Mutating a minibinder against a Catenuloplanes anti-anti-sigma factor

The starting design was an 81-residue helical minibinder, set against a mostly helical face of an anti-anti-sigma factor from Catenuloplanes.

Target sequence: MEIEIRDRFDQHTIAGVADVLDGAQAIRPHRLVLDLAGCTTIDASAVDLLLATHRRVWHDGGRLILRRPSCRVHRLLALAHIADVIEVELAAEPAVAVSGRAGPDGETQ

Starting binder sequence: MFASSSAAFLREFRDDPDYAVDVSSRYAERVRRRLPGASPEVRELERAIERLQKSGRSSEEAISELLSAFRRLMDIAARQQ

Backbone model:
């Protein structure tokens, strides 16, 4: 089960996000993934909801995973003391060959 | 953004010792891997988990010790992000 959280995840959007998460938890997923790649910020209400969701999913035998937080959002999770509590997953290897790199033949650099 | 959310979260452990044990064990493993310099605080949490399990997961004293050890480690881990 994967849910995207776009834009703000804060007191102004919390009711809508909570409704979506409630619906997702009702099916008791083995794995609930929150994709944060489009998420610009979080606040205390978002942290409270994440922790409540973590506990409920755990009781249903599932796991809550936060995926692809920006550097800013990841730091906010750390300041809220939950970055090591809730599993955080960086994007699958996004490595792309860098075009334009000189070959390894040792041309004068 | 400070810890009132995390304090409320830890209070839930009192009514939910199976959750507390599992979450604390996973947290200790994650912090040990990320912050090897926090080994004393990780060991303190690990000992508190063991004491709670030995108490049948119902001892208020053991739960209180777990919460104290968890909170101390959280404070260290947050400074190191």
């Amino acid at each position: 089960m994967e849910i995207e959280i776009r834009d703000r995840f804060d007191q102004h959007t919390i009711a809508g996000v909570a409704d979506v998460l409630d619906g997702a938890q009702a099916i008791r997923p083995h794995r609930l993934v929150l994709d944060l790649a489009g998420c610009t910020t979080i606040d205390a209400s978002a942290v409270d909801l994440l922790l409540a969701t973590h506990r409920r999913v755990w009781h249903d035998g599932g796991r809550l995973i936060l995926r692809r937080p920006s550097c800013r959002v990841h730091r906010l999770l750390a300041l809220a003391h939950i970055a090591d509590v809730i599993e955080v997953e960086l994007a699958a290897e996004p490595a792309v060959a860098v075009s334009g790199r000189a070959g390894p033949d040792g041309e004068t650099q | 953004m400070f810890a009132s959310s995390s304090a409320a979260f830890l209070r839930e452990f009192r009514d939910d010792p199976d959750y507390a044990v599992d979450v604390s064990s996973r947290y200790a493993e994650r912090v040990r891997r990320r912050l090897p310099g926090a080994s004393p605080e990780v060991r303190e949490l690990e000992r508190a988990i063991e004491r709670l399990q030995k108490s049948g997961r119902s001892s208020e004293e053991a739960i209180s010790e777990l919460l104290s050890a968890f909170r101390r480690l959280m404070d260290i881990a947050a400074r190191q992000q």

The binder's first helix placed S5 by target D48, F9 against target L51 and V85, and E12 beside target R55. Binder D16, in the following loop, reached target R55 and H59. From the second helix, Y19 and D22 met the target's H54 and W58 region, while Y27, R30, V31 and R34 gathered around target D84. The fourth helix lay against target H81 and V85.

All structures and outcomes here come from computation, so they are plausible predictions that no experiment has checked. Each round mutated the parent sequence, meaning the best design up to that point.

Round 1. D16N lowered predicted affinity sharply. Binder D16 had formed a salt bridge with target R55 and a hydrogen bond with target H59, and the variant could not be placed reliably on the target. Asparagine has nearly the same shape as aspartate but no charge, which suggests that the negative charge mattered beside R55. The parent was kept.

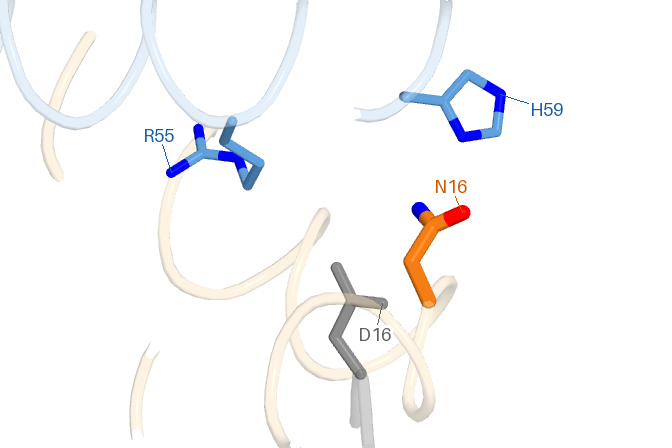
D16N near target R55 and H59, with the old side chain in gray, the new one in orange and target residues in blue. These views use one predicted model apiece and draw its polar contacts as dashes; a bond that most other predictions lack is treated as absent in the text.

Round 2. V31Q with D75L underperformed in silico and was dropped. In the binder's second helix, Q31 replaced valine's packing against target D84 with a hydrogen bond. In the fourth, D75 had only grazed target H81, and L75 found no lasting partner. Binder R30 also lost touch with target E87, and M74 lost its backbone hydrogen bond to H81. A new hydrogen bond did not guarantee a better design, though neither mutation can be blamed individually.

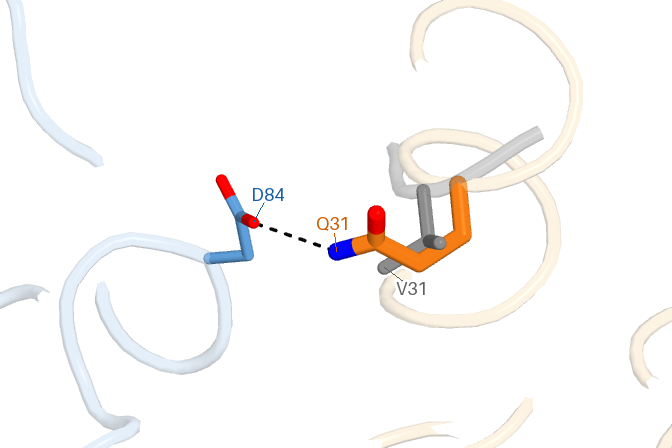
V31Q beside target D84.

Round 3. The variant carrying V31T and M74A scored below the parent. Binder T31 no longer held target D84, while A74 touched H81 and D84 but lacked the earlier backbone hydrogen bond. Some packing appeared elsewhere, but binder S5, E12 and D16 lost contacts with target D48, R55 and H59, respectively. The cost may have been spread across the interface, and neither mutation was retained.

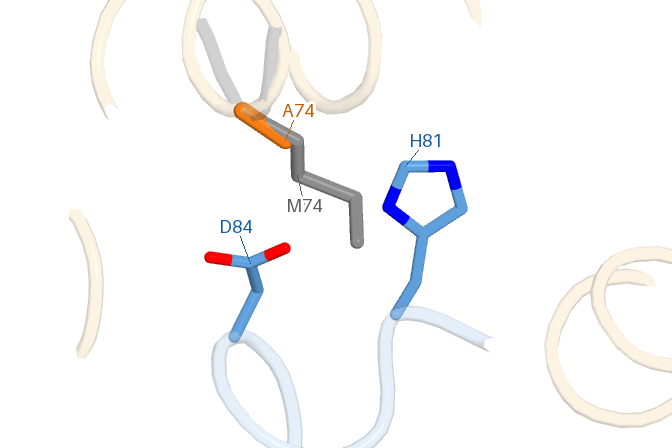
M74A with target H81 and D84, the old binder overlaid on the new pose.

Round 4. With D18Y and Y19H, predicted affinity fell steeply, and the pair was discarded. Binder D18 had been at the fringe of target W58, whereas Y19 had nestled among H54, R55 and W58 and hydrogen-bonded to H54. The variant's placement was too uncertain to read new contacts. The shorter histidine may have failed to fill the tyrosine's site, but a contribution from D18Y could not be excluded.

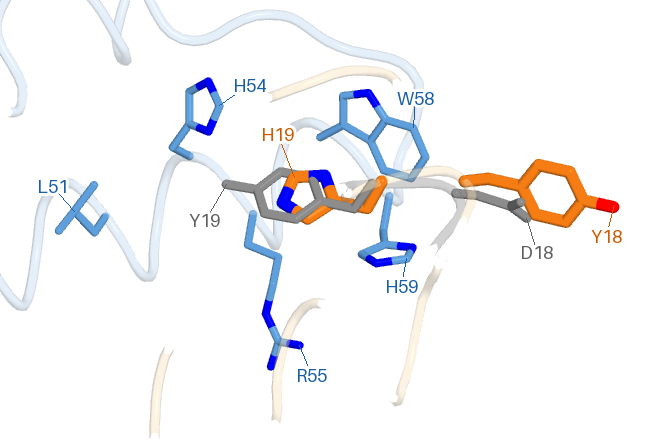
Y19H and D18Y near target H54, R55 and W58, the variant overlaid on the earlier design's pose.

Round 5. D16N combined with R30K scored far below the parent, which stayed in place. Binder N16 still rested against target R55, but without the salt bridge or the hydrogen bond to H59. Binder R30 had hydrogen-bonded to the backbone of target D84 and V85, while K30 merely brushed A83 and D84. Since D16N alone had been very costly, it could account for this result without any help from R30K.

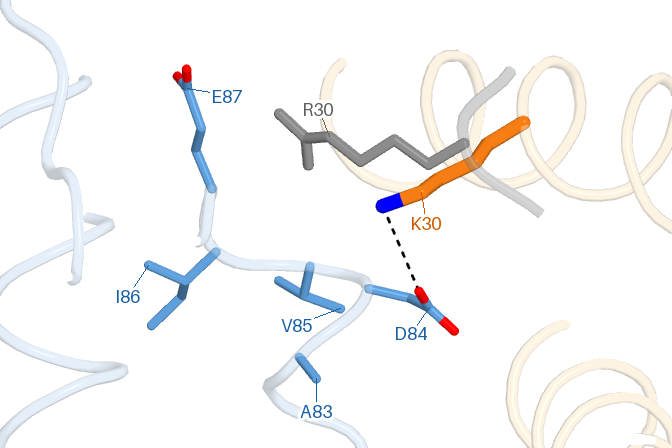
R30K alongside target A83, D84, V85 and E87.

Round 6. E12H and Y19L together underperformed badly in silico and were not kept. Binder E12 had formed a salt bridge with target R55, and Y19 had lain against that same arginine. No dependable model of the new complex emerged. Histidine cannot supply glutamate's negative charge, and leucine has neither an aromatic ring nor a hydroxyl for target H54, so either change could have been responsible.

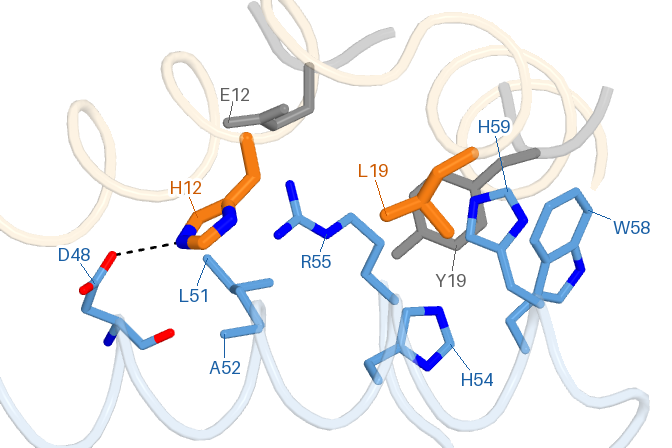
Y19L and E12H around target H54, R55 and W58.

Round 7. F9Y with Q81E brought a large decrease in predicted affinity. Binder Y9 kept the phenylalanine's contacts with target L51 and V85 and added H81, while E81, at the binder's tip, let go of target A78. The pose shifted, and binder S5, E12 and D16 each lost a contact. A hydroxyl may be awkward in the greasy patch around position 9, although the paired change left that unproven. Both mutations were set aside.

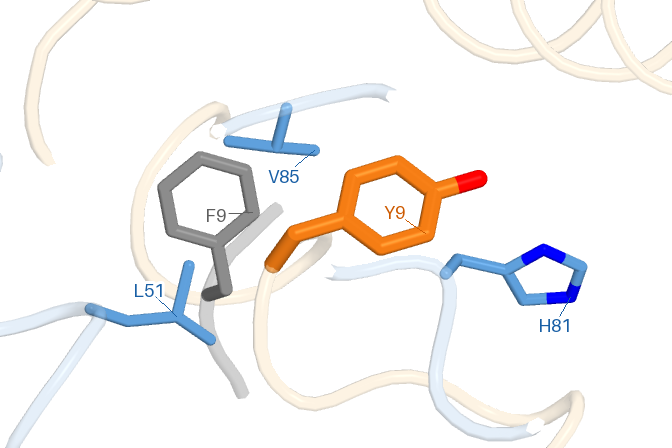
F9Y among target L51, H81 and V85.

Round 8. M1L plus M74F scored below the parent and went no further. Binder M1 had skimmed target A44, and L1 settled against D43. F74 stayed on target H81 but without the backbone hydrogen bond. The binder shifted, bringing S5 to target A80 in place of D48 and breaking R30's hydrogen bonds to the backbone of target D84 and V85. The bulky phenylalanine might have driven the movement, but the two effects could not be separated.

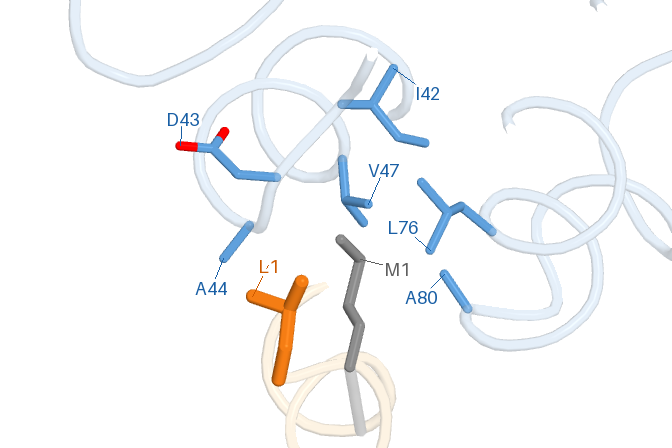
M1L near target D43, A44 and A80.

Round 9. D22Y outperformed the parent in silico. Binder D22 had touched and hydrogen-bonded to target W58. Y22 gave up that bond and lay against both W58 and H54, whose rings probably suited a broad aromatic neighbor better than a small charged one. Elsewhere, binder F9 gained target H81 and I82, and S5 traded D48 for A80. R30 lost the same backbone hydrogen bonds as in round 8, so that loss did not itself rule out an improvement. The D22Y variant became the parent sequence.

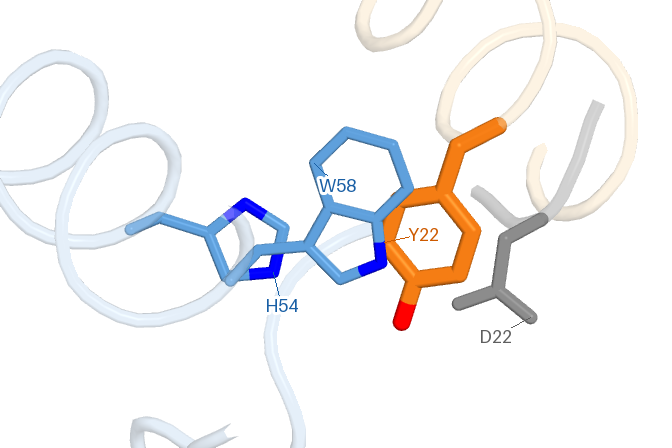
D22Y next to target H54 and W58.

Round 10. Predicted affinity dropped heavily with Y19S, which was rejected. The tyrosine's contacts with target H54, R55 and W58 gave way to a complex too uncertain to interpret. This time the change at binder position 19 stood alone. Serine keeps a hydroxyl but has no ring and little reach, so together with the histidine and leucine variants, it suggested that the site needed the whole tyrosine.

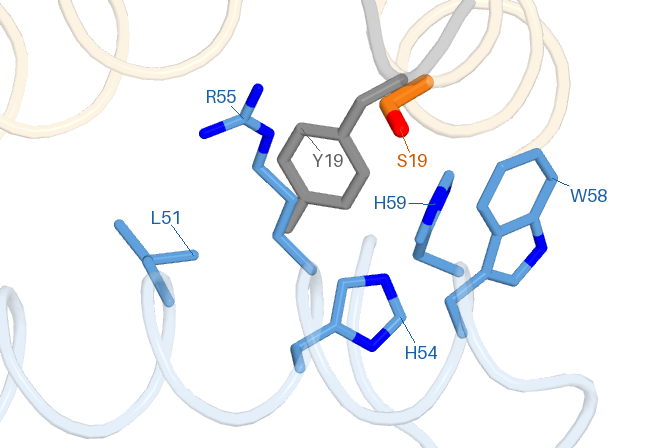
Y19S near target H54, R55 and W58.

Round 11. M74V scored about level with the parent. Binder M74 by now only leaned on target H81, without its original hydrogen bond, and valine did the same, although binder F9 lost touch with target I82. A medium-sized hydrophobic residue seemed sufficient here. The poorer alanine and phenylalanine variants fit that reading, but both had carried second mutations. The parent retained M74.

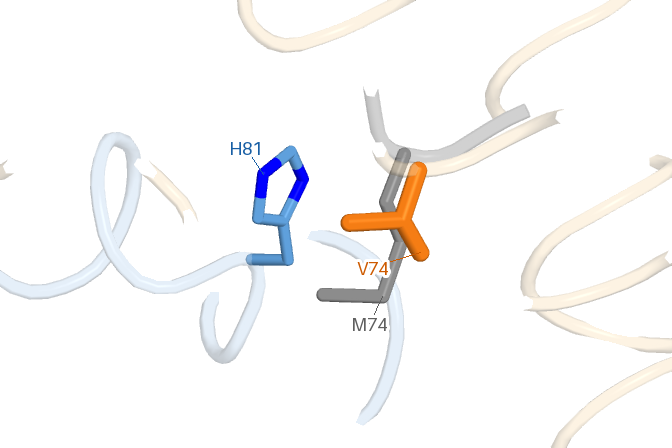
M74V against target H81.

Round 12. R30K on its own left predicted affinity essentially unchanged. In this parent, binder R30 hydrogen-bonded to the backbone of target A83 and rested on D84, and lysine preserved only the D84 contact. A long, positive side chain near that aspartate was apparently enough. This also pointed to D16N as the main problem in round 5, though the parent had changed since then. R30 was kept.

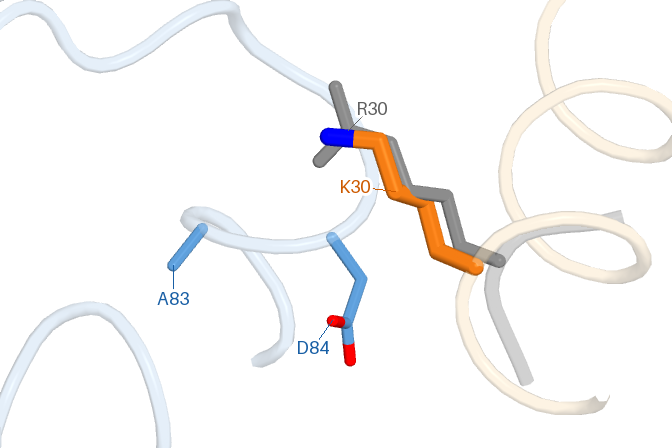
R30K beside target A83 and D84.

Round 13. E12Q underperformed by a wide margin in silico. Binder E12 had lain against target L51 and R55, forming a salt bridge with the latter, whereas Q12 hardly reached R55. Binder F9 also slipped off target H81 and I82, and S5 returned from A80 to D48. As with D16N, an amide could not stand in for an acid, implying that the binder relied on both negative charges around R55. E12 stayed.

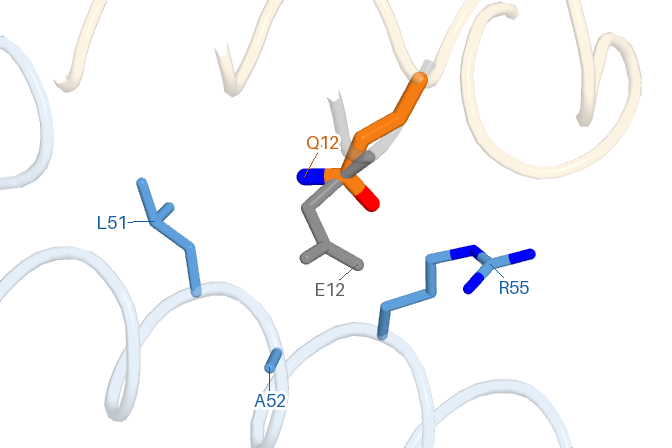
E12Q near target L51, A52 and R55.

Round 14. Predicted affinity decreased with R30Y, and the mutation was dropped. Binder Y30 touched and hydrogen-bonded to target D84, replacing arginine's bond to the A83 backbone. However, binder R34 lost its salt bridge with D84, and F9 lost its contact with I82. Given that lysine had been tolerated alone, the likely drawbacks were the missing positive charge or a rigid ring that disturbed its neighbor.

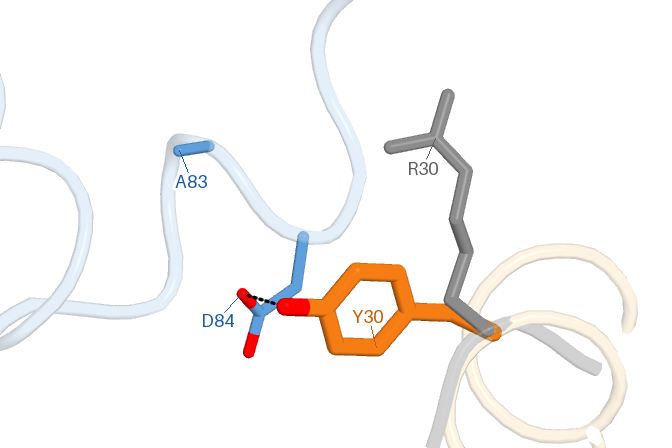
R30Y beside target A83 and D84.

Round 15. D18L performed about the same as the parent in silico. Binder D18 now rested against target W58, and leucine simply took over that contact. With an acid and a hydrophobic residue serving about equally, this position at the edge of the site seemed undemanding. That made Y19H the likelier cause of the result in round 4, although tyrosine at 18 was never tested alone. The parent kept D18.

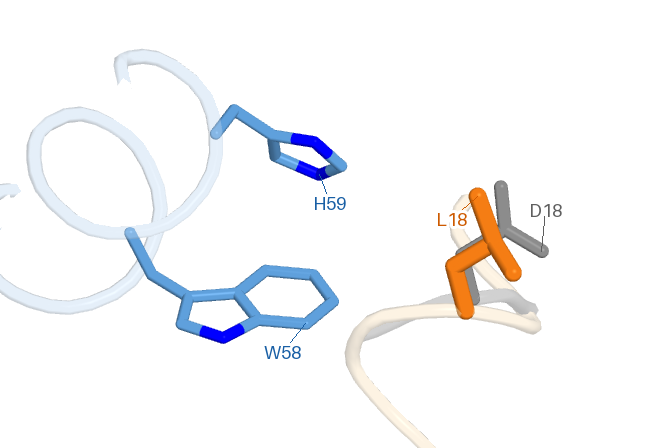
D18L near target W58 and H59.

Round 16. F9M and Y27F together scored well below the parent, a large setback. Binder M9 still reached target L51, H81 and V85 but missed I82. Binder Y27 had hydrogen-bonded to target H81 and lain across H81, D84 and V85, while F27, lacking the hydroxyl, held only D84. Binder R11 also lost a salt bridge with target D48, and E12 lost its packing against R55. Either mutation could have loosened this region, and neither was carried forward.

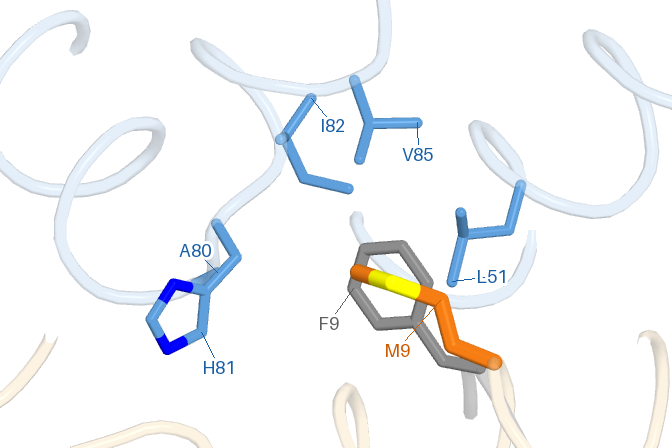
F9M among target L51, H81, I82 and V85.

Round 17. M1S with A77V increased predicted affinity. Binder M1 had touched target D43 and A80, while S1 made no persistent contact. In the fourth helix, A77 had scarcely reached target H81, and the larger valine sat against it. Better coverage of H81 is a plausible explanation, but removing the methionine might also have helped, and neither change was tested alone. Both were kept.

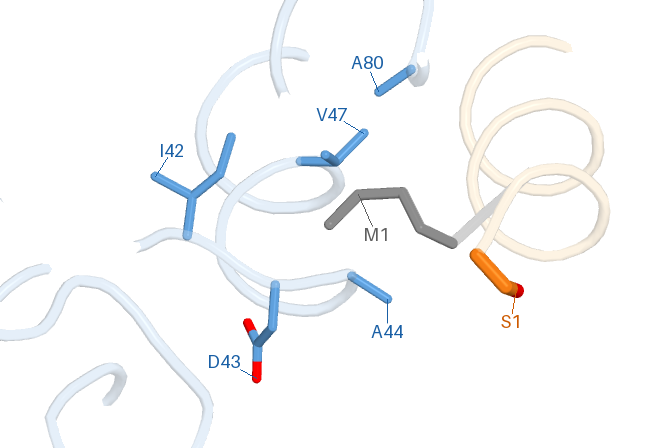
M1S near target D43, A44 and A80.

The best design overall carried M1S, D22Y and A77V. It far outperformed the starting design in silico, and its interface was predicted with confidence.

Final binder sequence: SFASSSAAFLREFRDDPDYAVYVSSRYAERVRRRLPGASPEVRELERAIERLQKSGRSSEEAISELLSAFRRLMDIVARQQ

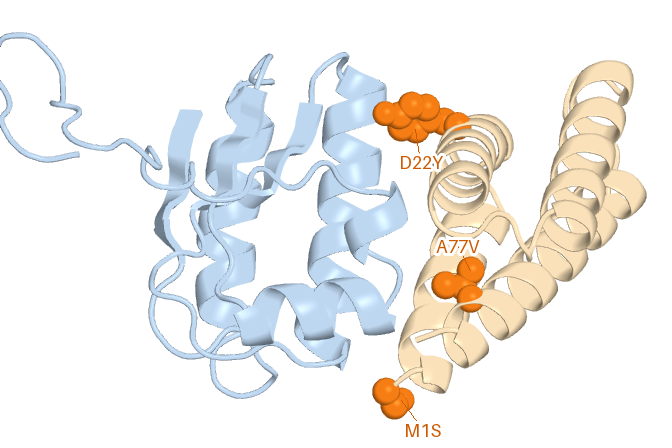
The final complex, with the target in pale blue, the binder in pale orange and the side chains that differ from the start as orange spheres.

For this target, the predictions favored acids at binder positions 12 and 16 to flank target R55, with D16 also bonding to H59. They favored tyrosine at 19 to span target H54, R55 and W58, and another at 22 to cover H54 and W58. Neutral amides in place of those acids, and smaller residues at 19, were the clearest things to avoid.

Around target H81 and V85, the predictions favored keeping binder F9 and Y27, though both were changed only in paired mutations. Methionine or valine at 74 suited H81, and valine at 77 probably did too. Near target D84, they favored arginine or lysine over tyrosine at binder position 30, with R34 left free to form its salt bridge, and gave no reason to make V31 polar. Position 18 accepted aspartate or leucine, and position 1 did not appear to need a target contact.